Side-chain preferences of a minibinder against a Bacillales FMN reductase-like protein

The surface covered by the binder lay across helices, loops and a small piece of strand in an NADPH-dependent FMN reductase-like domain-containing protein from Bacillales. It presented a mixture of nonpolar, polar and charged side chains to a helical minibinder of 66 residues.

The target sequence was: MTPPIHVLGLLGSLRQNSRTELALNRCLEAAQQEGAETSIFDARRSPLPFCDGRDDQSLYPEAVHELRRQVAQTDALVFASPEYIGSYSAAIKNMLDFLGPDHLRGKIAGVIGVAADHSASNTVYHLSNILLRCGCWVVPIHAQIPASEIIFQQPDSASAQKLLSILDALGRDIVVTVHRHHSSKSKA

The starting binder sequence was: MAYTREQLRLYAMQLFYLAGPREFNRALGLNPDLDGYDEDAVVDFLATPEGQEAFVDLRNRILERA

Modelled complex:
């Protein structure tokens, strides 16, 4: 019996009870229903400094080392960000600045973009491009969650159910992708 | 997994970027000296079982060498 797949969520919102966190949780619940274990790195609990490009990285605070350790130990990542000023949040980019290709190459990743009253397409495409340049495989289900208020206030509506199903499909496909990758390795 | 055509375009684009033109085109049985690909033709191939197998094999090679 193989150990369960682990999926790490990276939460790019620092607001309490944000819609970004709700969307990330929905995606991770779908991954759990597919048999994964999940966790979230939450910079509100483990605050990160700005990345300053220092040479001696042993001097980074524990939160940076913890982020890197959790990334090293996970099979897949989900990057979730609100759309701020036409792109991803500073919080999610700061996590990426401590990770880069050295920590992300070869990882399987998903992206979630969340907006209140417009498309989150810029966030999703910008994050996907960053992750691709880091050597990730980005699951091609782009979870753009526009009008996020209606999804979580009126979840029974047809519009909300369609958008929630995208989050479910992303969580499921991440786990399936990891399984298929692991199966090919054991055959090699 | 059944992807939409837009998702298959993203799939192909990622494989092309990560593998480079030569390896990508060779995996599809295309001229490896081409610098690009016919997006609609590749997406049509990806939608077949044979195309899916070829692209899963290519993706796995890319991920294994990372």
């Amino acid at each position: 019996m193989t150990p369960p797949i682990h999926v790490l969520g990276l939460l790019g919102s620092l607001r309490q009870n944000s819609r970004t966190e709700l969307a990330l949780n929905r995606c991770l619940e779908a991954a759990q229903q597919e048999g994964a274990e999940t966790s979230i790195f939450d910079a509100r609990r483990s605050p990160l400094p700005f990345c300053d490009g220092r040479d001696d990285q042993s001097l980074y605070p524990e939160a940076v080392h913890e982020l890197r350790r959790q990334v090293a130990q996970t099979d897949a990542l989900v990057f979730a960000s609100p759309e701020y000023i036409g792109s991803y949040s500073a919080a999610i980019k700061n996590m990426l600045d401590f990770l880069g290709p050295d920590h992300l190459r070869g990882k399987i990743a998903g992206v979630i973009g969340v907006a209140a009253d417009h498309s989150a397409s810029n966030t999703v495409y910008h994050l996907s491009n960053i992750l691709l340049r880091c050597g990730c495989w980005v699951v091609p289900i782009h979870a753009q969650i526009p009008a996020s208020e209606i999804i979580f206030q009126q979840p029974d509506s047809a519009s909300a159910q369609k958008l929630l199903s995208i989050l479910d499909a992303l969580g499921r496909d991440i786990v399936v992708t990891v399984h298929r990758h692991h199966s090919s390795k054991s055959k090699a | 997994m059944a992807y939409t055509r837009e998702q298959l375009r993203l799939y192909a684009m990622q494989l092309f970027y990560l593998a480079g033109p030569r390896e990508f085109n060779r995996a599809l049985g295309l001229n490896p000296d081409l610098d690009g690909y016919d997006e609609d033709a590749v997406v049509d191939f990806l939608a077949t079982p044979e195309g899916q197998e070829a692209f899963v094999d290519l993706r796995n090679r890319i991920l294994e060498r990372a």

All structures and effects on binding described here were computed by structure prediction, and none was measured at the bench. Each mutant was built on, and compared with, the best design so far, called the template. Mutations always refer to the binder.

With L10V, in the first helix, predicted affinity fell. Valine shortened the side chain while keeping it nonpolar, but neither the starting design nor the mutant could be placed reliably on the target, so no particular contact could be blamed.

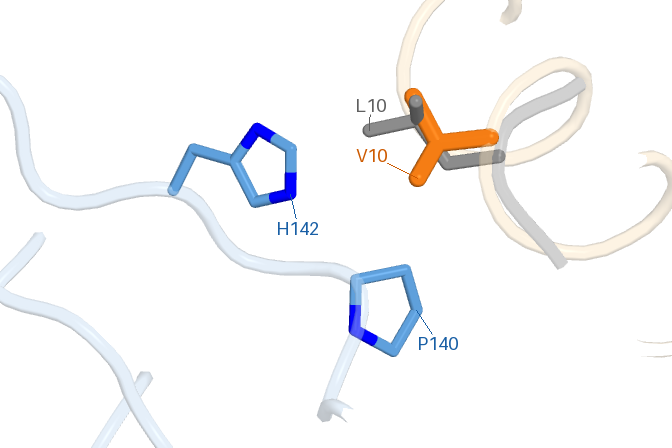
L10V is shown near target P140 and H142, with the old side chain in gray, the new one in orange and target residues in blue. Throughout, dashed lines are the polar contacts of just the one model drawn; the text counts only contacts that most of the models share.

Q14I, one turn further along, weakened the modelled interaction. An amide able to form hydrogen bonds gave way to a branched hydrocarbon, and the binder's position remained uncertain.

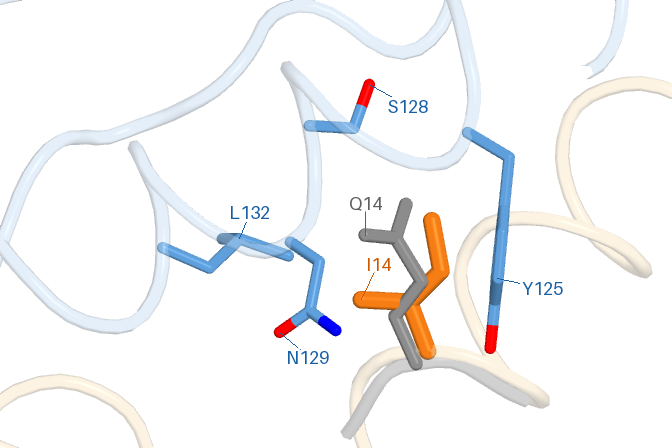
Q14I is shown with target Y125, S128, N129 and L132, with the old binder overlaid on the new pose.

At the same site, Q14S also lowered predicted affinity. Serine retained polarity with much less reach than glutamine, although without a dependable arrangement of the two chains the cause stayed open.

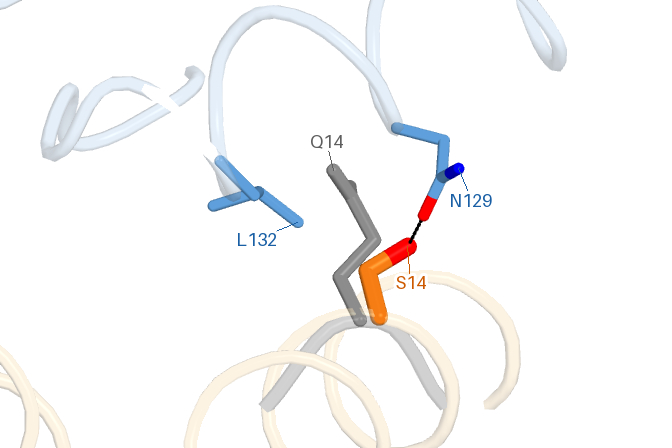
An overlay shows Q14S beside target N129 and L132.

The modelled interaction became weaker with Y3Q, in the loop before the first helix. This exchanged an aromatic ring for a flexible amide and left the binding geometry unresolved.

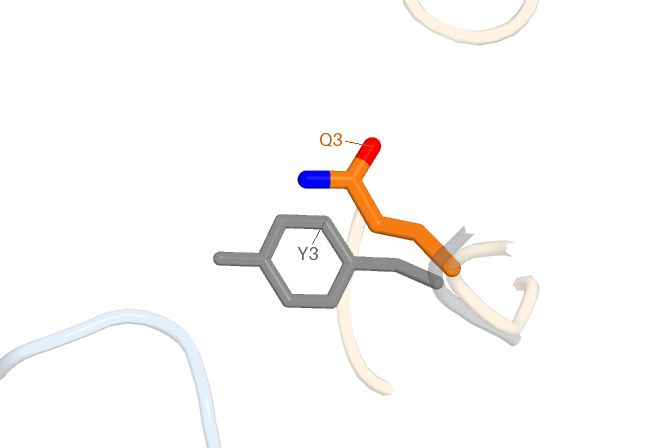
An overlay shows Y3Q, with no target residue close enough to be drawn.

Y3L likewise reduced predicted affinity. Leucine offered nonpolar bulk without the ring or hydroxyl of tyrosine, and again no trustworthy placement emerged.

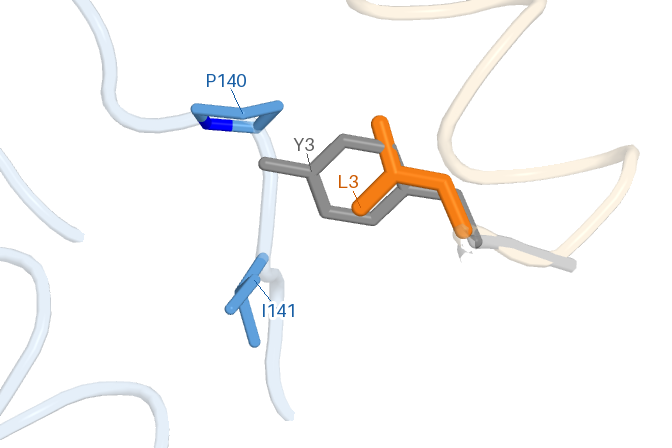
An overlay shows Y3L near target P140 and I141.

For Y3F, predicted affinity fell as well. Only the hydroxyl was removed, which suggested that this group had some value, but the complex was too uncertain to identify a partner for it.

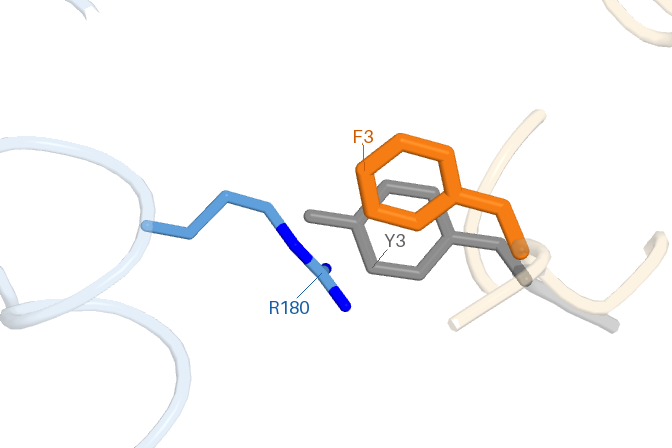
An overlay shows Y3F near target R180.

R59A, in the fourth helix, gave a weaker modelled interaction. It reduced a long, positively charged side chain to a methyl group, with no reliable contacts to explain the result.

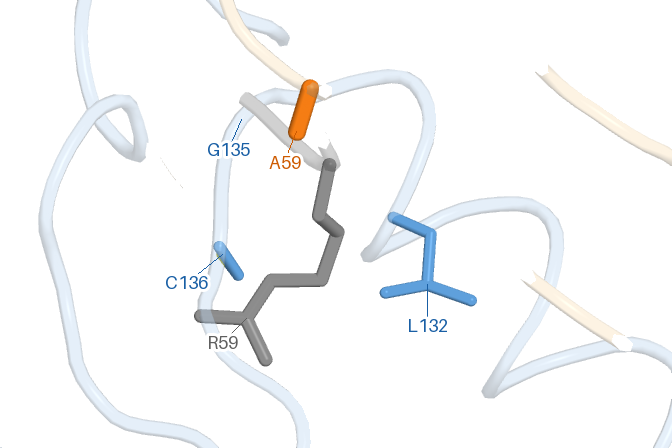
An overlay shows R59A with target L132, G135 and C136.

The combination Q14F+Y17Q+R59Q lowered predicted affinity. It added an aromatic ring at one site in the first helix, removed one at another, and neutralized a charge in the fourth. The effects could not be separated, the placement was still doubtful, and the starting design remained the template.

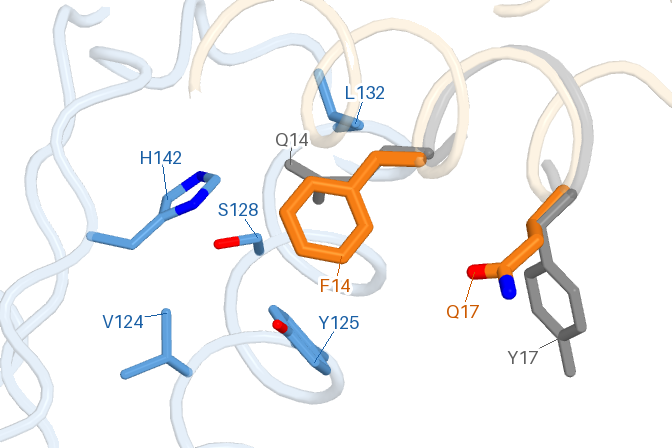
An overlay shows Q14F and Y17Q with target V124, Y125, S128, L132 and H142.

With Y11V, in the first helix, predicted affinity rose sharply. The binder now took up a well-defined position, in which V11 rested against target W137 and P140. A compact hydrocarbon suits the nonpolar faces of tryptophan and proline, and a plausible inference was that the much larger tyrosine had prevented the helix from settling against them. This mutant became the template.

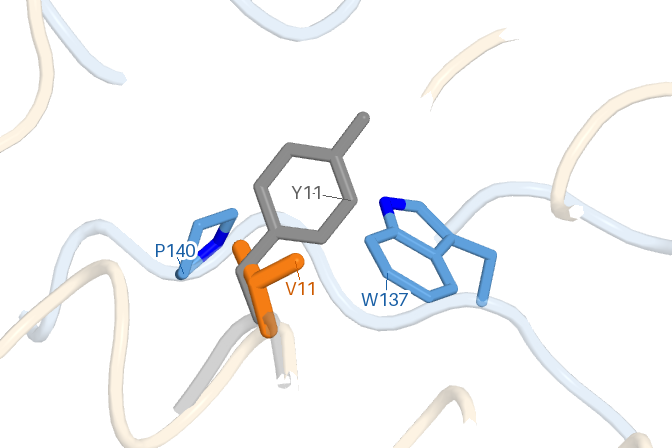
Y11V is shown with target W137 and P140.

R59D made the modelled interaction weaker. Binder R59 had lain against target W137, close to the like charge of target R180. Aspartate gave up the tryptophan contact, formed a salt bridge with R180, and both touched and hydrogen-bonded to target H181. Elsewhere, binder L18 gained contact with W137, binder L63 exchanged target I108 for K185, and binder A66 lost target R105. Better charge matching apparently did not repay these rearrangements, perhaps because the long arginine side chain was useful as a cover for W137. The template kept R59.

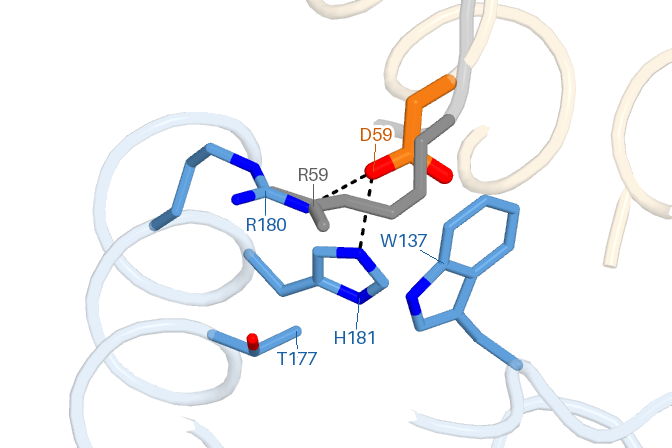
R59D is shown with target W137, T177, R180 and H181.

Predicted affinity fell steeply with Y3W+L18Y+F55P. In the template, Y3 had touched target P140 and D173 and hydrogen-bonded to the latter, L18 had met target L132 and G135, and F55 had rested on target W137. The mutant could no longer be positioned with confidence. Proline might have disrupted the fourth helix, since it lacks the backbone hydrogen needed for helical bonding, but the larger rings at positions 3 and 18 could also have contributed.

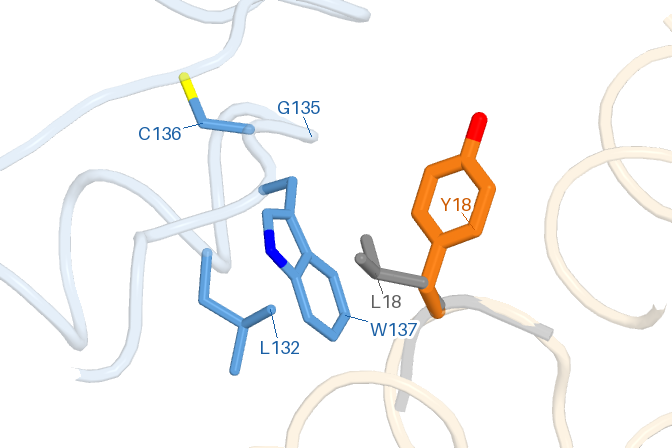
L18Y is shown with target L132, G135, C136 and W137, with the mutant overlaid on the earlier design's pose.

F55W strengthened the modelled interaction. Both the old and the new ring lay against target W137, and binder L63 now reached that residue too. The broader indole probably provided a better nonpolar fit between the fourth helix and the target tryptophan. F55W was carried forward alongside Y11V.

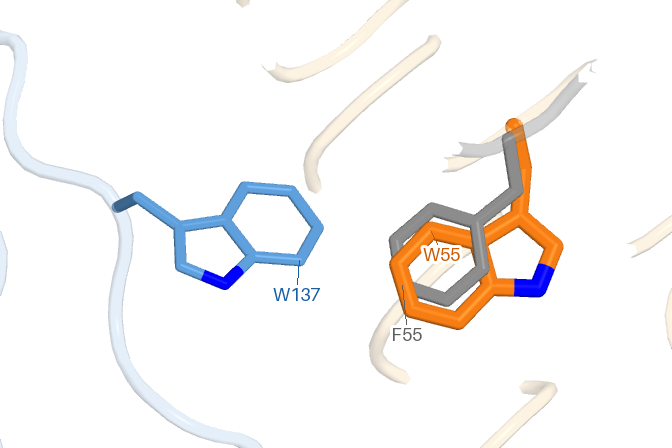
F55W is shown beside target W137.

With L10I+Q14I+N60S, the modelled interaction became much weaker. Binder I10 preserved the contacts with target P140 and H142. Binder I14 still met target L132, W137 and V138, but could not make the hydrogen bond that glutamine had formed with the V138 backbone. Position 60 went from touching target S184 to hydrogen-bonding with it, while binder M13 lost contact with L132. Leaving a backbone group without its partner was a plausible cost, though no mutation was tested alone on this template. The combination was not kept.

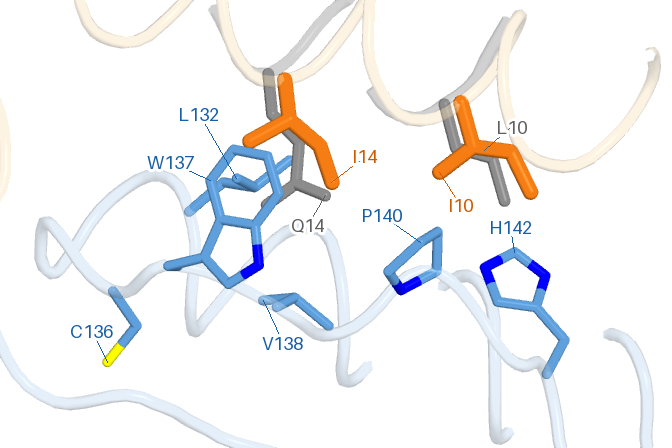
Q14I and L10I are shown with target L132, C136, W137, V138, P140 and H142.

Q7Y, early in the first helix, caused a large fall in predicted affinity. Glutamine had rested on target P140, whereas tyrosine also reached target I141 and D173 and formed a hydrogen bond with the aspartate. At the same time, binder Y3 lost its contacts with P140 and D173, including its own hydrogen bond. The new ring thus seemed to compete with Y3 for the same patch.

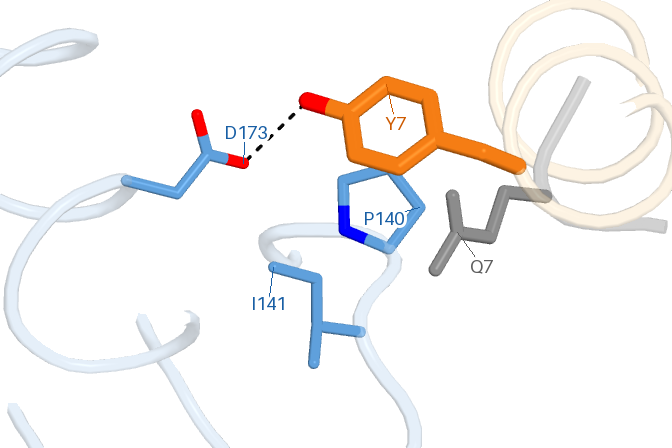
Q7Y is shown with target P140, I141 and D173.

L15W greatly weakened the modelled interaction. Leucine had sat against target W137, but the tryptophan replacing it only grazed that residue, although binder L18 gained a contact there. The indole was probably too large or too rigid for the space leucine had filled. Enlarging a side chain near W137 therefore had opposite effects at binder positions 15 and 55.

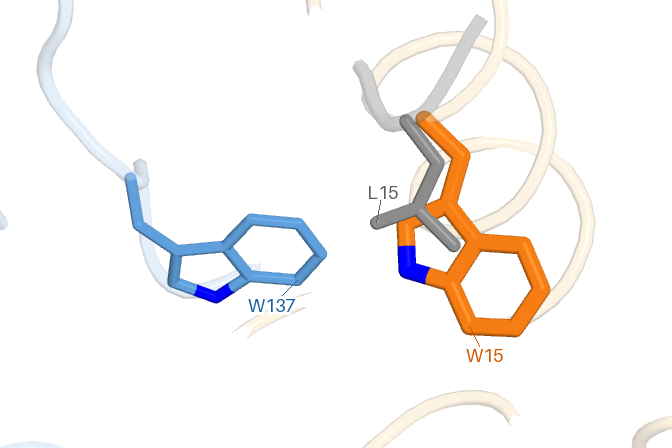
L15W is shown beside target W137.

Predicted affinity dropped far below that of the template with Q7W. Tryptophan kept the contact with target P140 and added target I141, while binder M1 reached target A169 and binder E6 hydrogen-bonded to target Y125. These gains did not explain the outcome. Because binder Y3 kept its contacts this time, its displacement could not account for both results at position 7, and poor tolerance of a bulky ring was the more general inference.

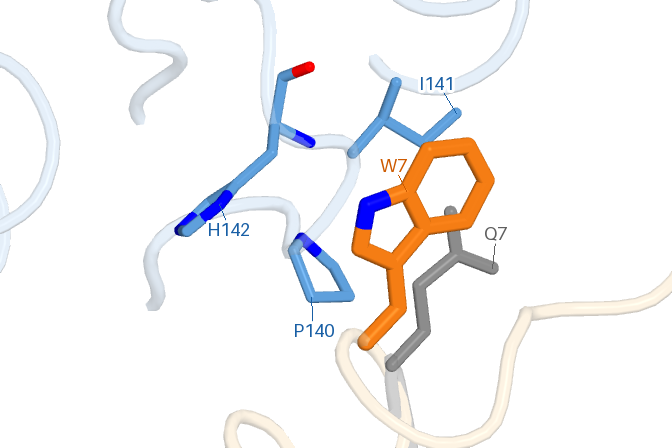
Q7W is shown with target P140, I141 and H142.

M1E left predicted affinity essentially unchanged. The terminal methionine had touched target D173, whereas glutamate found no consistent partner, which suggested that the original contact contributed little. The template retained methionine.

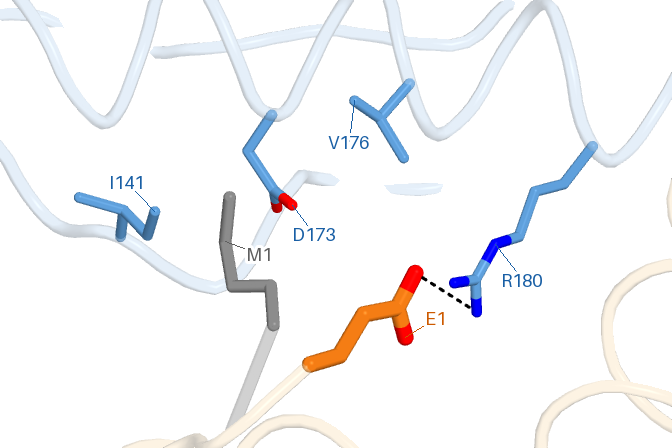
M1E is shown with target I141, D173, V176 and R180.

With Q52E+L58F+N60S, all in the fourth helix, the modelled interaction grew stronger. Binder Q52 had only brushed target R180, whereas E52 lay against it and formed a salt bridge. Position 58 made no sustained contact with the target as either leucine or phenylalanine. Position 60 exchanged its contact with target S184 for a hydrogen bond to target H181. The new charge pair was an attractive explanation, but its contribution could not be separated from that of the serine or from any effect of F58 within the binder. All three mutations were retained.

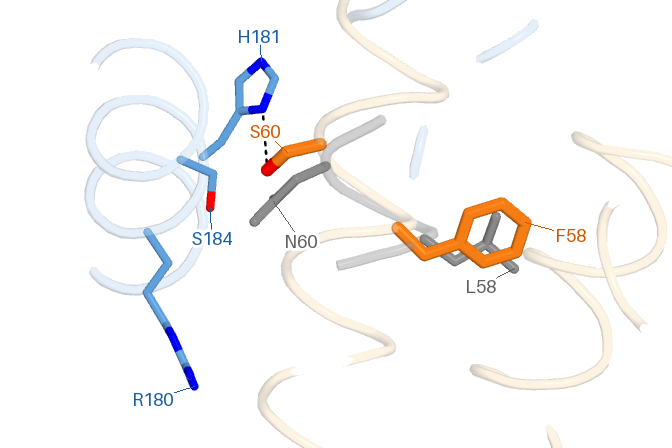
N60S and L58F are shown with target R180, H181 and S184.

The best design of the series was therefore Y11V+Q52E+F55W+L58F+N60S, which had a confidently modelled interface and a much higher predicted affinity than the starting design.

Its sequence was: MAYTREQLRLVAMQLFYLAGPREFNRALGLNPDLDGYDEDAVVDFLATPEGEEAWVDFRSRILERA

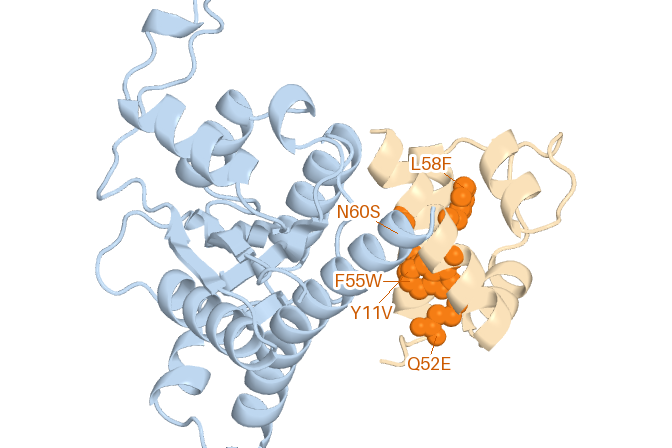
The whole final complex is shown with the target in pale blue, the binder in pale orange and the side chains that differ from the start as orange spheres.

Taken together, the predictions favored a binder that surrounded target W137 with nonpolar groups of the appropriate size: a small valine at position 11, leucine at 15 and a broad tryptophan at 55, supported by R59 and L63. Along the first helix, binder Q7 and L10 covered target P140, while Y17 and L18 covered the region around target L132. The favored polar arrangement paired binder Y3 with target D173 and binder Q14 with the backbone of target V138. On the fourth helix, it placed an acidic E52 against target R180 and a small hydroxyl at 60 against target H181, although these two were favored only as part of a combination. Binder D57 added a hydrogen bond to target S184.

The predictions disfavored large aromatic side chains at positions 7, 11 and 15, and the replacement of R59 by a short side chain, even one that gained a salt bridge. More tentatively, since the evidence came from combined mutations or uncertain placements, they also argued against proline in the fourth helix and against removing the hydrogen-bonding groups of binder Y3 and Q14.